Scientist: The target is a putative transcriptional regulator from Fervidobacterium, possibly one domain of it.
Target sequence: MRRKCACQHRGEGHHGPHICEQIGFSVGDYLTAVILKELSKKPMHGYELYDKISQAEYYPFKHDQSVIYSLLRKLNAHGLVSYSLQEGNGGLRKVYEITEEGLKYLEQLVEYISRLKQAFDLFLNA
Starting nanobody: QVQLVESGGGLVQAGGSLRLSCAASGRTDGTYFTGWFRQAPGKEREFVAAISKGGGLTYYADSVKGRFTISRDNAKNTVYLQMNSLKPEDTAVYYCAAPRYIYLGGPPEYVLYWGQGTQVTVSS

Predicted structure:
């Protein structure tokens, strides 16, 4: 049996984000899941990540590169990704990697996506 | 400390199937994935498949997608690799592993624990 998530939105971020069934699931939540899924495969810098997502069959939507970087900043602020600086041809580059908390959050997102898939199947056949 | 014990290897004809098992015992602190690597004669160990502790995240090497399925039974602390449509190229020693990342394209130092391996031989 799955645990229910109770969320309060008062502008206080204490322990990282939670998926809340009462809030719904936005396109931004799906892109967050996609970012975390790709980073669970290997660390990568932002441009490589953008390129991987642009080619991913499971994310067929267009997106602005700035949206990816904005989400990476949010994920880093919540401790779901981290980065290190590495030398590249044009100077220092951020290489992002998923954290253990990011992996836990990704599993929660995947569980919710699976429930949505079941609901969508039922809706389409109702 | 974690001990990983593989079983289920053997000899099989091309097109056949095998199921590998990896039983884990001991403390699993610090491990998030359990998976399989393989090493053919004269080649480096390569990633095959991995599954997360919760079972919701699965990853496969391109060479085995659609043919191999990884799963787990947490009550038995056991991870399975169902291998279908086997090819001679799948011949290798298969190692159960507990990597920190499921993949880096890279170094085995991200694997925290290795099993001793089980031989899979696919004859034509």
């Amino acid at each position: 049996m799955r645990r229910k998530c109770a969320c309060q939105h008062r502008g206080e971020g204490h322990h990282g984000p939670h998926i809340c069934e009462q809030i719904g699931f936005s396109v931004g939540d799906y892109l967050t899941a996609v970012i975390l899924k790709e980073l669970s495969k290997k660390p990568m810098h932002g441009y490589e990540l953008y390129d991987k997502i642009s080619q991913a069959e499971y994310y067929p939507f267009k997106h602005d590169q700035s949206v990816i970087y904005s989400l990476l900043r949010k994920l880093n602020a919540h401790g779901l990704v981290s980065y290190s600086l590495q030398e590249g041809n044009g100077g220092l580059r951020k290489v992002y990697e998923i954290t253990e908390e990011g992996l836990k959050y990704l599993e929660q997102l995947v569980e919710y996506i699976s429930r949505l898939k079941q609901a969508f199947d039922l809706f389409l056949n109702a | 400390q974690v001990q990983l014990v593989e079983s289920g290897g053997g000899l099989v004809q091309a097109g056949g199937s095998l199921r590998l098992s990896c039983a884990a015992s001991g403390r699993t602190d610090g491990t998030y994935f359990t998976g399989w690597f393989r090493q053919a004669p004269g080649k480096e160990r390569e990633f095959v498949a991995a599954i997360s502790k919760g079972g919701g995240l699965t990853y496969y090497a391109d060479s085995v997608k659609g043919r191999f399925t990884i799963s787990r039974d947490n009550a038995k602390n056991t991870v399975y690799l169902q291998m279908n449509s086997l090819k001679p190229e799948d011949t290798a020693v298969y190692y159960c592993a507990a990597p920190r990342y499921i993949y880096l394209g890279g170094p085995p130092e991200y694997v925290l624990y290795w099993g001793q391996g089980t031989q899979v031989t696919v004859s034509s």
The structures and the shifts in binding are all computed, by a model scoring predicted interfaces; none of it is measured.

Scientist: The first change is Y103→D in CDR3, numbering straight along the chain. What does Y103 touch, and how does the variant fare against the starting design?

Colleague: The starting design has no pose the model trusts, so no contact can be named for Y103. With D103, the binder is predicted to fare far better, and it becomes the best design so far. The backbone of D103 now hydrogen-bonds to the backbone of the target's K41. The acidic side chain probably also suits a spot beside two target lysines, K41 and K42.

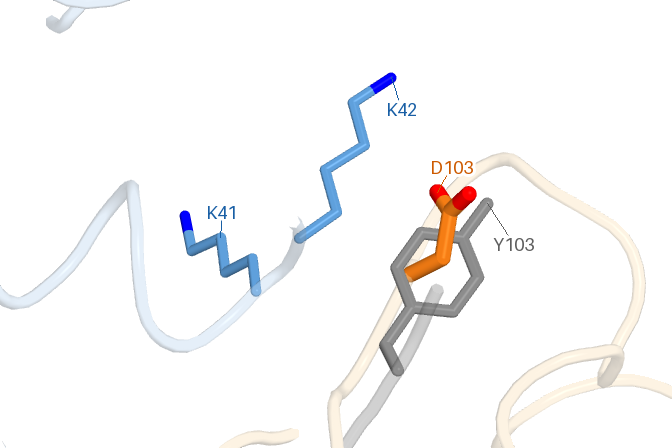
Close-up of Y103→D near the target's K41 and K42, with the old side chain gray, the new one orange and the target blue. Dashes in these pictures mark polar contacts in a single prediction; a bond that most other predictions lack is treated as absent in the text.

Scientist: Next is I102→L, right beside it. I102 shares a backbone-to-backbone hydrogen bond with the target's K41. Does the change weaken or strengthen the grip?

Colleague: It weakens it greatly, by prediction, so I102 stays. The model no longer settles on a trusted pose, and L102 has no contacts to report. The contacts don't explain this: the two side chains are alike in size and greasiness, and the bond that was there came from the backbone.

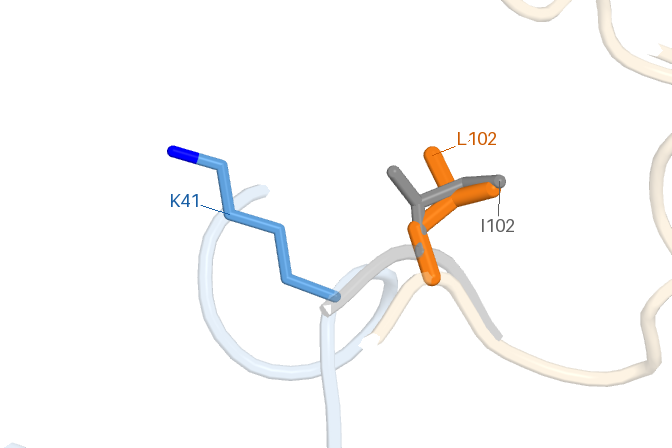
Close-up of I102→L near the target's K41.

Scientist: Now two changes together, L57→H in CDR2 and D103→W in CDR3. L57 lies against the target's L103, L106, E107 and V110, while D103 has its backbone bond to K41. Weaker or stronger?

Colleague: Much weaker, the model predicts, and the best design so far is unchanged. Neither new residue has a dependable contact, as the pose itself is lost. Histidine is more polar than leucine and probably suits that largely greasy patch less well, but the loss of D103 could matter just as much.

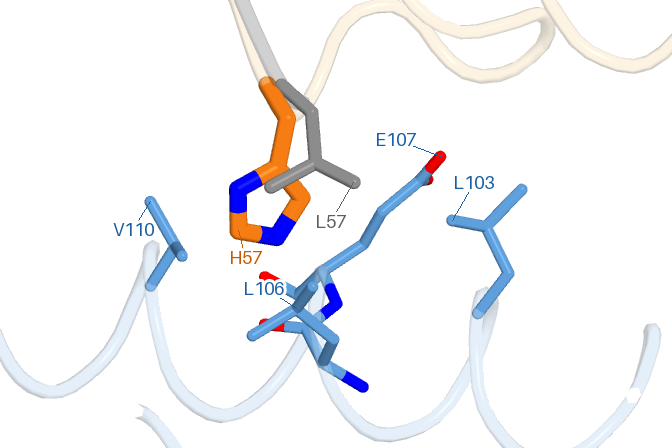
Close-up of L57→H, laid onto the earlier design's pose, near the target's L103, L106, E107 and V110.

Scientist: The next round pairs Y32→L in CDR1 with G56→V in CDR2. Y32 packs against the target's I98, E100 and L103; G56 only grazes E107 and V110. Does this make the binder less effective?

Colleague: No, it is predicted to be more effective, and both changes are carried forward. L32 keeps E100 and L103 but gives up I98. V56 now sits firmly against E107, V110 and E111, probably because valine offers a greasy surface that glycine lacks. Elsewhere, the side chain of R100 hydrogen-bonds to the backbone of I98, and the backbone of I102 adds a bond to S40. L57 loses its packing on L103 and V110, and Y59 lets go of K37. The gain can't be divided between the two changes.

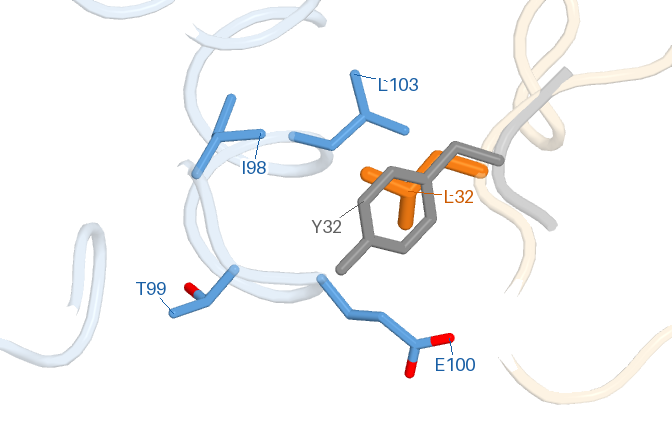
Close-up of Y32→L near the target's I98, T99, E100 and L103.

Scientist: Then K53→R in CDR2 comes with I102→L. K53 forms a salt bridge with the target's E100, and the backbone of I102 bonds to both S40 and K41. How does the pair fare against the best design so far?

Colleague: Far worse, according to the prediction, so neither is kept. Yet R53 still makes the salt bridge with E100, as expected of another positive side chain. L102 keeps its backbone bond to K41 but not the one to S40, and L57 regains V110. Those modest shifts don't account for so large a drop.

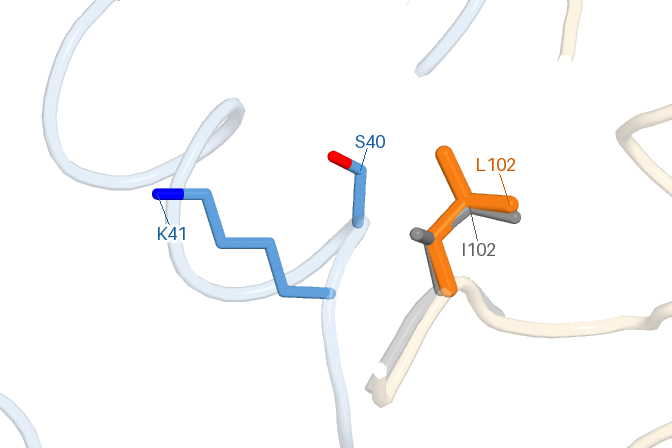
Close-up of I102→L near the target's S40 and K41.

Scientist: Four changes come next: F33→M, Y59→S, R100→S and D103→A. F33 packs on the target's S40. Y59 hydrogen-bonds to S40 and lies against K41. The side chain of R100 bonds to the backbone of I98, and the backbone of D103 bonds to K41. Is the grip stronger or weaker?

Colleague: Much weaker, as modelled, and the best design so far stands. No trusted pose survives, so none of the four new residues has a contact to name. The set removes two charges and two aromatic rings, which probably leaves less to hold this polar stretch, but no single change can be blamed.

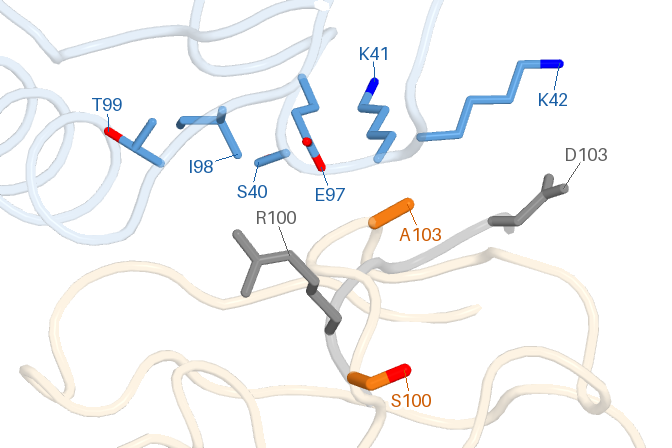
Close-up of R100→S and D103→A, laid onto the earlier design's pose, near the target's S40, K41, K42, E97, I98 and T99.

Scientist: What about L32→P with K53→I? L32 packs on the target's E100 and L103, and K53 has its salt bridge with E100. Weaker or stronger?

Colleague: Weaker, and by a wide margin in the prediction; both changes are dropped. P32 merely brushes L103, and I53 merely brushes E107. F33 swaps S40 for L103, and Y110 loses K42. Isoleucine has no charge to pair with E100, which is a likely part of the loss, though the proline came in at the same time.

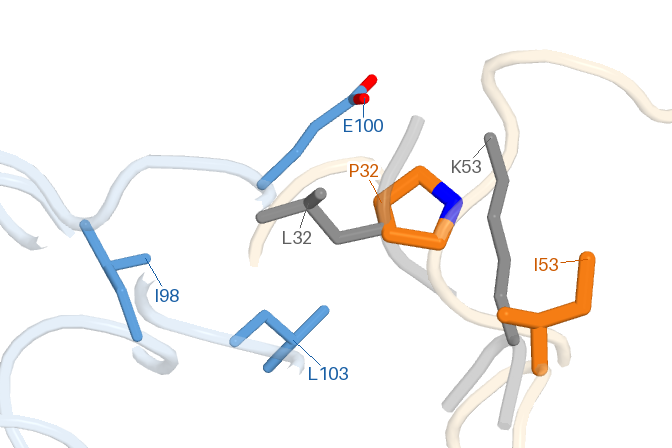
Close-up of L32→P and K53→I near the target's I98, E100 and L103.

Scientist: I102→L returns, this time with P108→E in CDR3. I102 has its backbone bonds to S40 and K41, while P108 has no lasting contact with the target. Is the binder less effective with both?

Colleague: Yes, it is predicted to be less effective, so the best design so far keeps I102 and P108. L102 holds on to S40 alone, and E108 touches the target no more steadily than the proline did. L57 gains V110, but Y59 loses its hydrogen bond to S40. The contacts are too mixed to settle the cause.

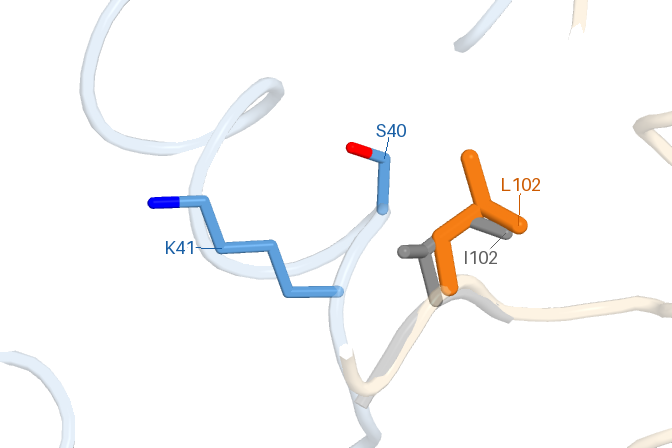
Close-up of I102→L near the target's S40 and K41.

Scientist: Next come T31→Y, L32→I, Y101→H and I102→Y. T31 grazes the target's E100, and L32 packs on E100 and L103. Y101 lies over K41, K42, P43 and E97, with a hydrogen bond to E97, and the backbone of I102 bonds to S40 and K41. How does this fare?

Colleague: Much worse, the model expects, and nothing is carried forward. The pose is no longer trusted, so the new contacts are unknown. Histidine is smaller than tyrosine and may cover less of the target at 101, but with four changes at once that is only one candidate.

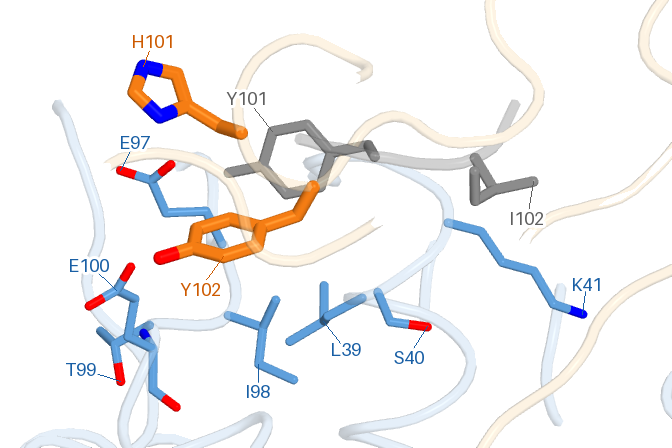
Close-up of Y101→H and I102→Y, laid onto the earlier design's pose, near the target's L39, S40, K41, E97, I98, T99 and E100.

Scientist: Another set of four: T31→N, G54→T, L57→F and Y110→I. T31 grazes E100, and the backbone of G54 hydrogen-bonds to the target's E107. L57 lightly touches K37, S40, L103, L106, E107 and V110, and Y110 packs on K42 and P43. Does the grip tighten or loosen?

Colleague: It loosens severely in the prediction, and the best design so far is unchanged. Again there is no reliable pose to read contacts from. Threonine and phenylalanine are bulkier than the glycine and leucine they replace, and may crowd a close-fitting CDR2. The round can't separate that from the other two changes.

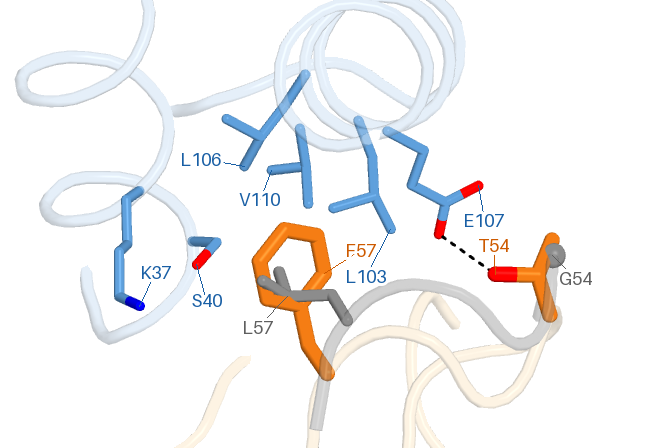
Close-up of G54→T and L57→F near the target's K37, S40, L103, L106, E107 and V110.

Scientist: Staying in CDR2, S52→P joins G55→E. S52 packs on the target's L103 and hydrogen-bonds to E107, which G55 just brushes. Stronger or weaker?

Colleague: Far weaker, as predicted, so both glycine and serine stay. P52 rests on E107 without the hydrogen bond, and E55 still only brushes E107. V56 loses its packing on E107, and F33 moves from S40 to L103. A glutamate facing the target's own glutamate probably adds repulsion, though the proline may be equally at fault.

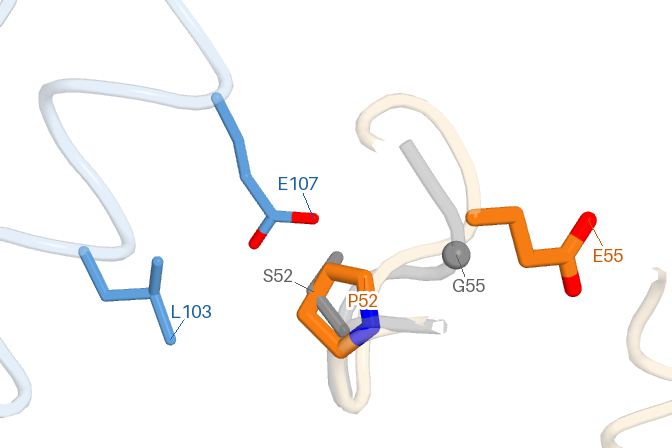
Close-up of S52→P and G55→E near the target's L103 and E107.

Scientist: Now a single change, T31→I in CDR1. T31 does no more than graze E100. Does it make the binder less effective?

Colleague: No, it is predicted to be about equally effective, and the best design so far keeps T31. I31 has no lasting contact, and Y110 loses its packing on K42 and P43. Position 31 probably lies too far to the side for this swap to matter much.

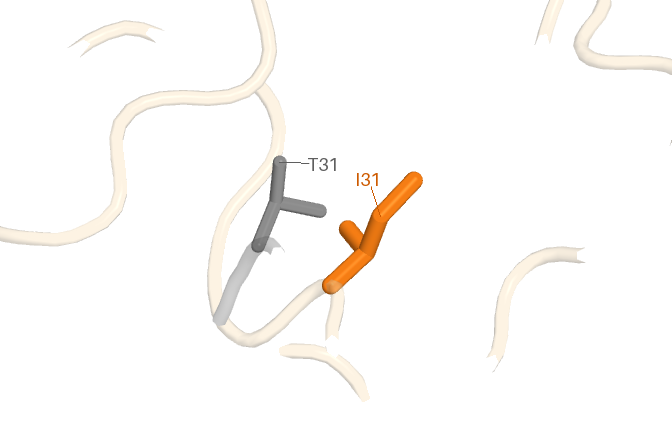
Close-up of T31→I, with no target residue close enough to be drawn.

Scientist: Then G54→Y with Y101→L. The backbone of G54 bonds to E107; Y101 covers K41, K42, P43 and E97 and hydrogen-bonds to E97. How does the pair compare with the best design so far?

Colleague: It compares very poorly in the prediction, and neither change is kept. Y54 does find contacts, with a hydrogen bond to E100 and packing on L103, K104 and E107. L101, however, reaches only P43 and E97, and the backbone of I102 loses S40. Leucine's side chain can't hydrogen-bond to E97 as tyrosine's can, a plausible part of the cost.

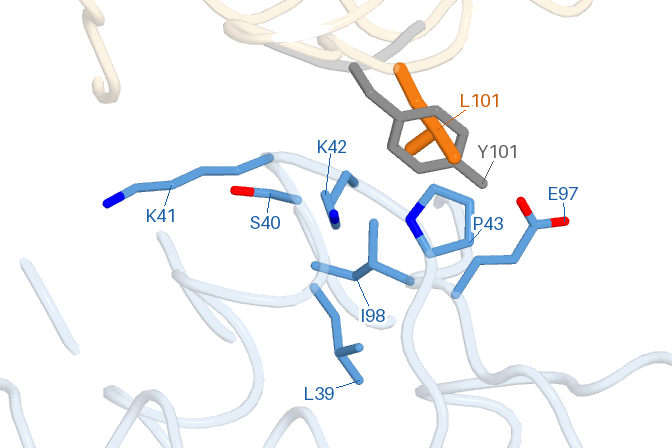
Close-up of Y101→L near the target's L39, S40, K41, K42, P43, E97 and I98.

Scientist: Next, K53→R, I102→L, G106→N and P108→E all go in together. K53 has the salt bridge with E100, and the backbone of I102 bonds to S40 and K41. G106 and P108 have no steady contact. Does the grip weaken or strengthen?

Colleague: It strengthens greatly, by prediction, and all four changes are carried forward. R53 keeps the salt bridge and also packs on E100, which arginine's larger charged group may favor. L102 bonds through its backbone to S40 only; N106 and E108 make no steady contact. The backbone of G55 gains a bond to E107, L57 gains V110 and Y101 gains S40, while Y59 loses its bond to S40. K53→R with I102→L, and I102→L with P108→E, both fell short earlier, so the benefit seems to depend on the combination, and the contacts don't show why.

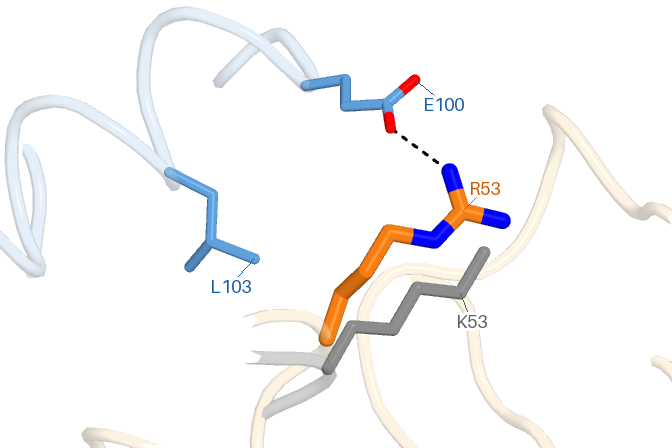
Close-up of K53→R near the target's E100 and L103.

Scientist: From there, T31→I, V56→G, L102→I and E108→S. V56 packs on E107, V110 and E111, and the backbone of L102 bonds to S40. T31 and E108 have no steady contact. Weaker or stronger?

Colleague: Much weaker in the model's estimate, so the best design so far stays as it is. G56 has only a backbone hydrogen bond to E107, and I102 trades S40 for K41. R53 loses E100 entirely, and Y101 loses S40. Y59 regains S40 and K41, and D103 forms a salt bridge with the target's K52, but these don't make up the difference. Glycine has no side chain to cover V110, which probably hurts, though the other changes may contribute.

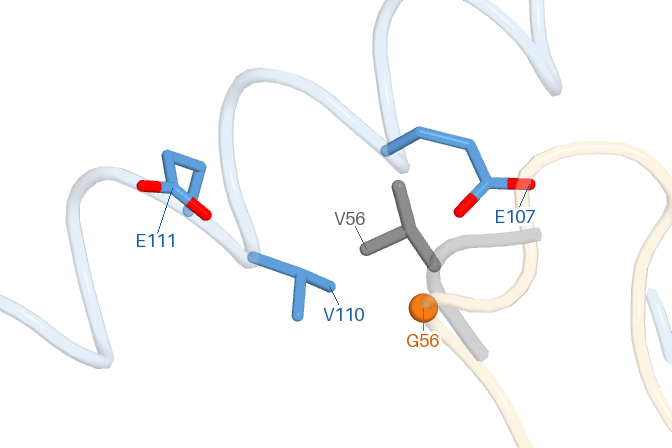
Close-up of V56→G near the target's E107, V110 and E111.

Scientist: Both CDR3 tyrosines change next, Y101→L and Y110→L. Y101 now packs on S40, K41, K42, P43, E97 and I98 and hydrogen-bonds to E97; Y110 packs on K42 and P43. Is the binder less effective?

Colleague: Yes, less effective by prediction, and both tyrosines remain. L101 keeps only E97, and L110 only P43. R53 stops packing on E100, the backbone of G55 loses E107, and F33 moves from S40 to L103. L57 gains E107 and Y59 a bond to S40. Leucine lacks tyrosine's broad ring and hydroxyl, which probably explains the thinner contact.

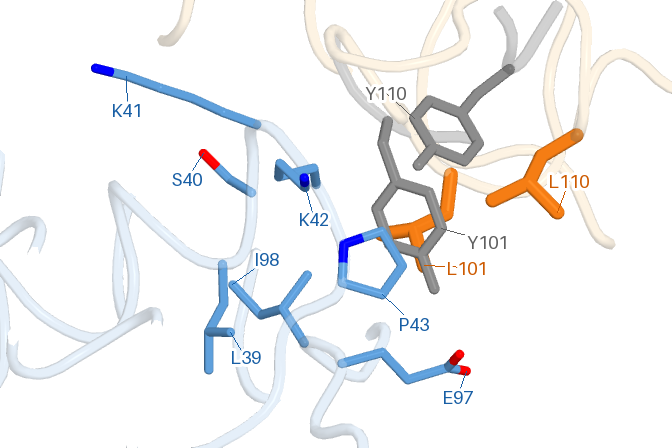
Close-up of Y101→L and Y110→L near the target's L39, S40, K41, K42, P43, E97 and I98.

Scientist: And S52→Y, V56→N, Y101→Q and Y110→D? S52 packs on L103 and bonds to E107, V56 covers E107, V110 and E111, and the two tyrosines hold the contacts you just described. How does this fare?

Colleague: Far worse, the model predicts, and nothing is kept. No trusted pose remains. Asparagine is polar where valine covered V110, a likely misfit, but the four changes can't be told apart.

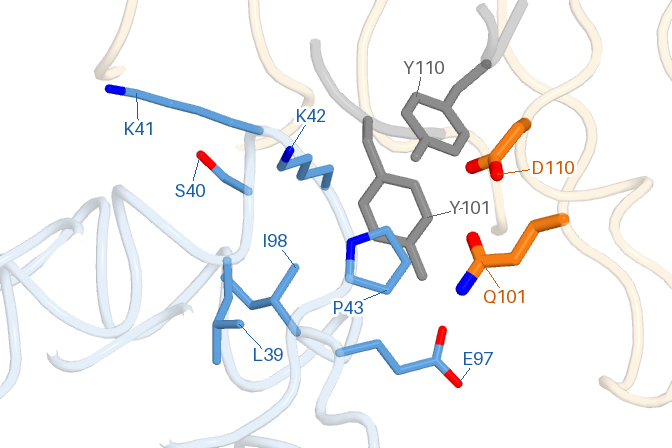
Close-up of Y101→Q and Y110→D, laid onto the earlier design's pose, near the target's L39, S40, K41, K42, P43, E97 and I98.

Scientist: So which design comes out on top?

Colleague: The one with Y103→D, Y32→L, G56→V, K53→R, I102→L, G106→N and P108→E. It is predicted to bind far better than the starting design, with an interface the model trusts.
Final sequence: QVQLVESGGGLVQAGGSLRLSCAASGRTDGTLFTGWFRQAPGKEREFVAAISRGGVLTYYADSVKGRFTISRDNAKNTVYLQMNSLKPEDTAVYYCAAPRYLDLGNPEEYVLYWGQGTQVTVSS

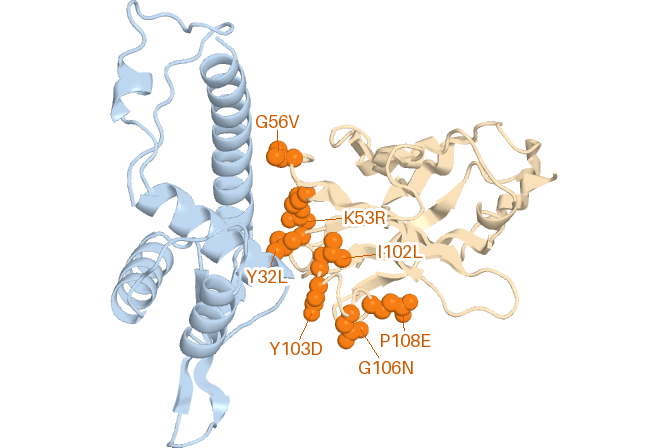
The whole final complex, target pale blue and binder pale orange, with the side chains that differ from the start as orange spheres.

Scientist: What does this target want from a binder, then?

Colleague: The predictions favor matching two kinds of surface. Around the target's L103, L106 and V110, they favor compact greasy side chains: leucine at 32 and 57, valine at 56. Beside E100, position 53 wants a positive charge; lysine and arginine both form the salt bridge, and isoleucine can't. Near E107, serine at 52 and glycines at 54 and 55 look worth keeping, since every round that replaced one of them fell well short, always alongside another change.

In CDR3, tyrosine at 101 spans S40 to P43 as well as E97 and I98, and tyrosine at 110 adds K42 and P43. No replacement for either does well, though none was tried alone. R100 pairs with E97 and bonds to the backbone of I98. Aspartate at 103 suits the lysines; its gain over tyrosine is the clearest lesson, because that change was made alone.

What the predictions advise against is extra negative charge facing E107, polar side chains over the greasy patch, and trimming the tyrosines. Position 31 seems to tolerate isoleucine. Position 102 calls for caution: leucine fails in some settings and belongs to the best design in another, so it is better judged with its neighbors than alone.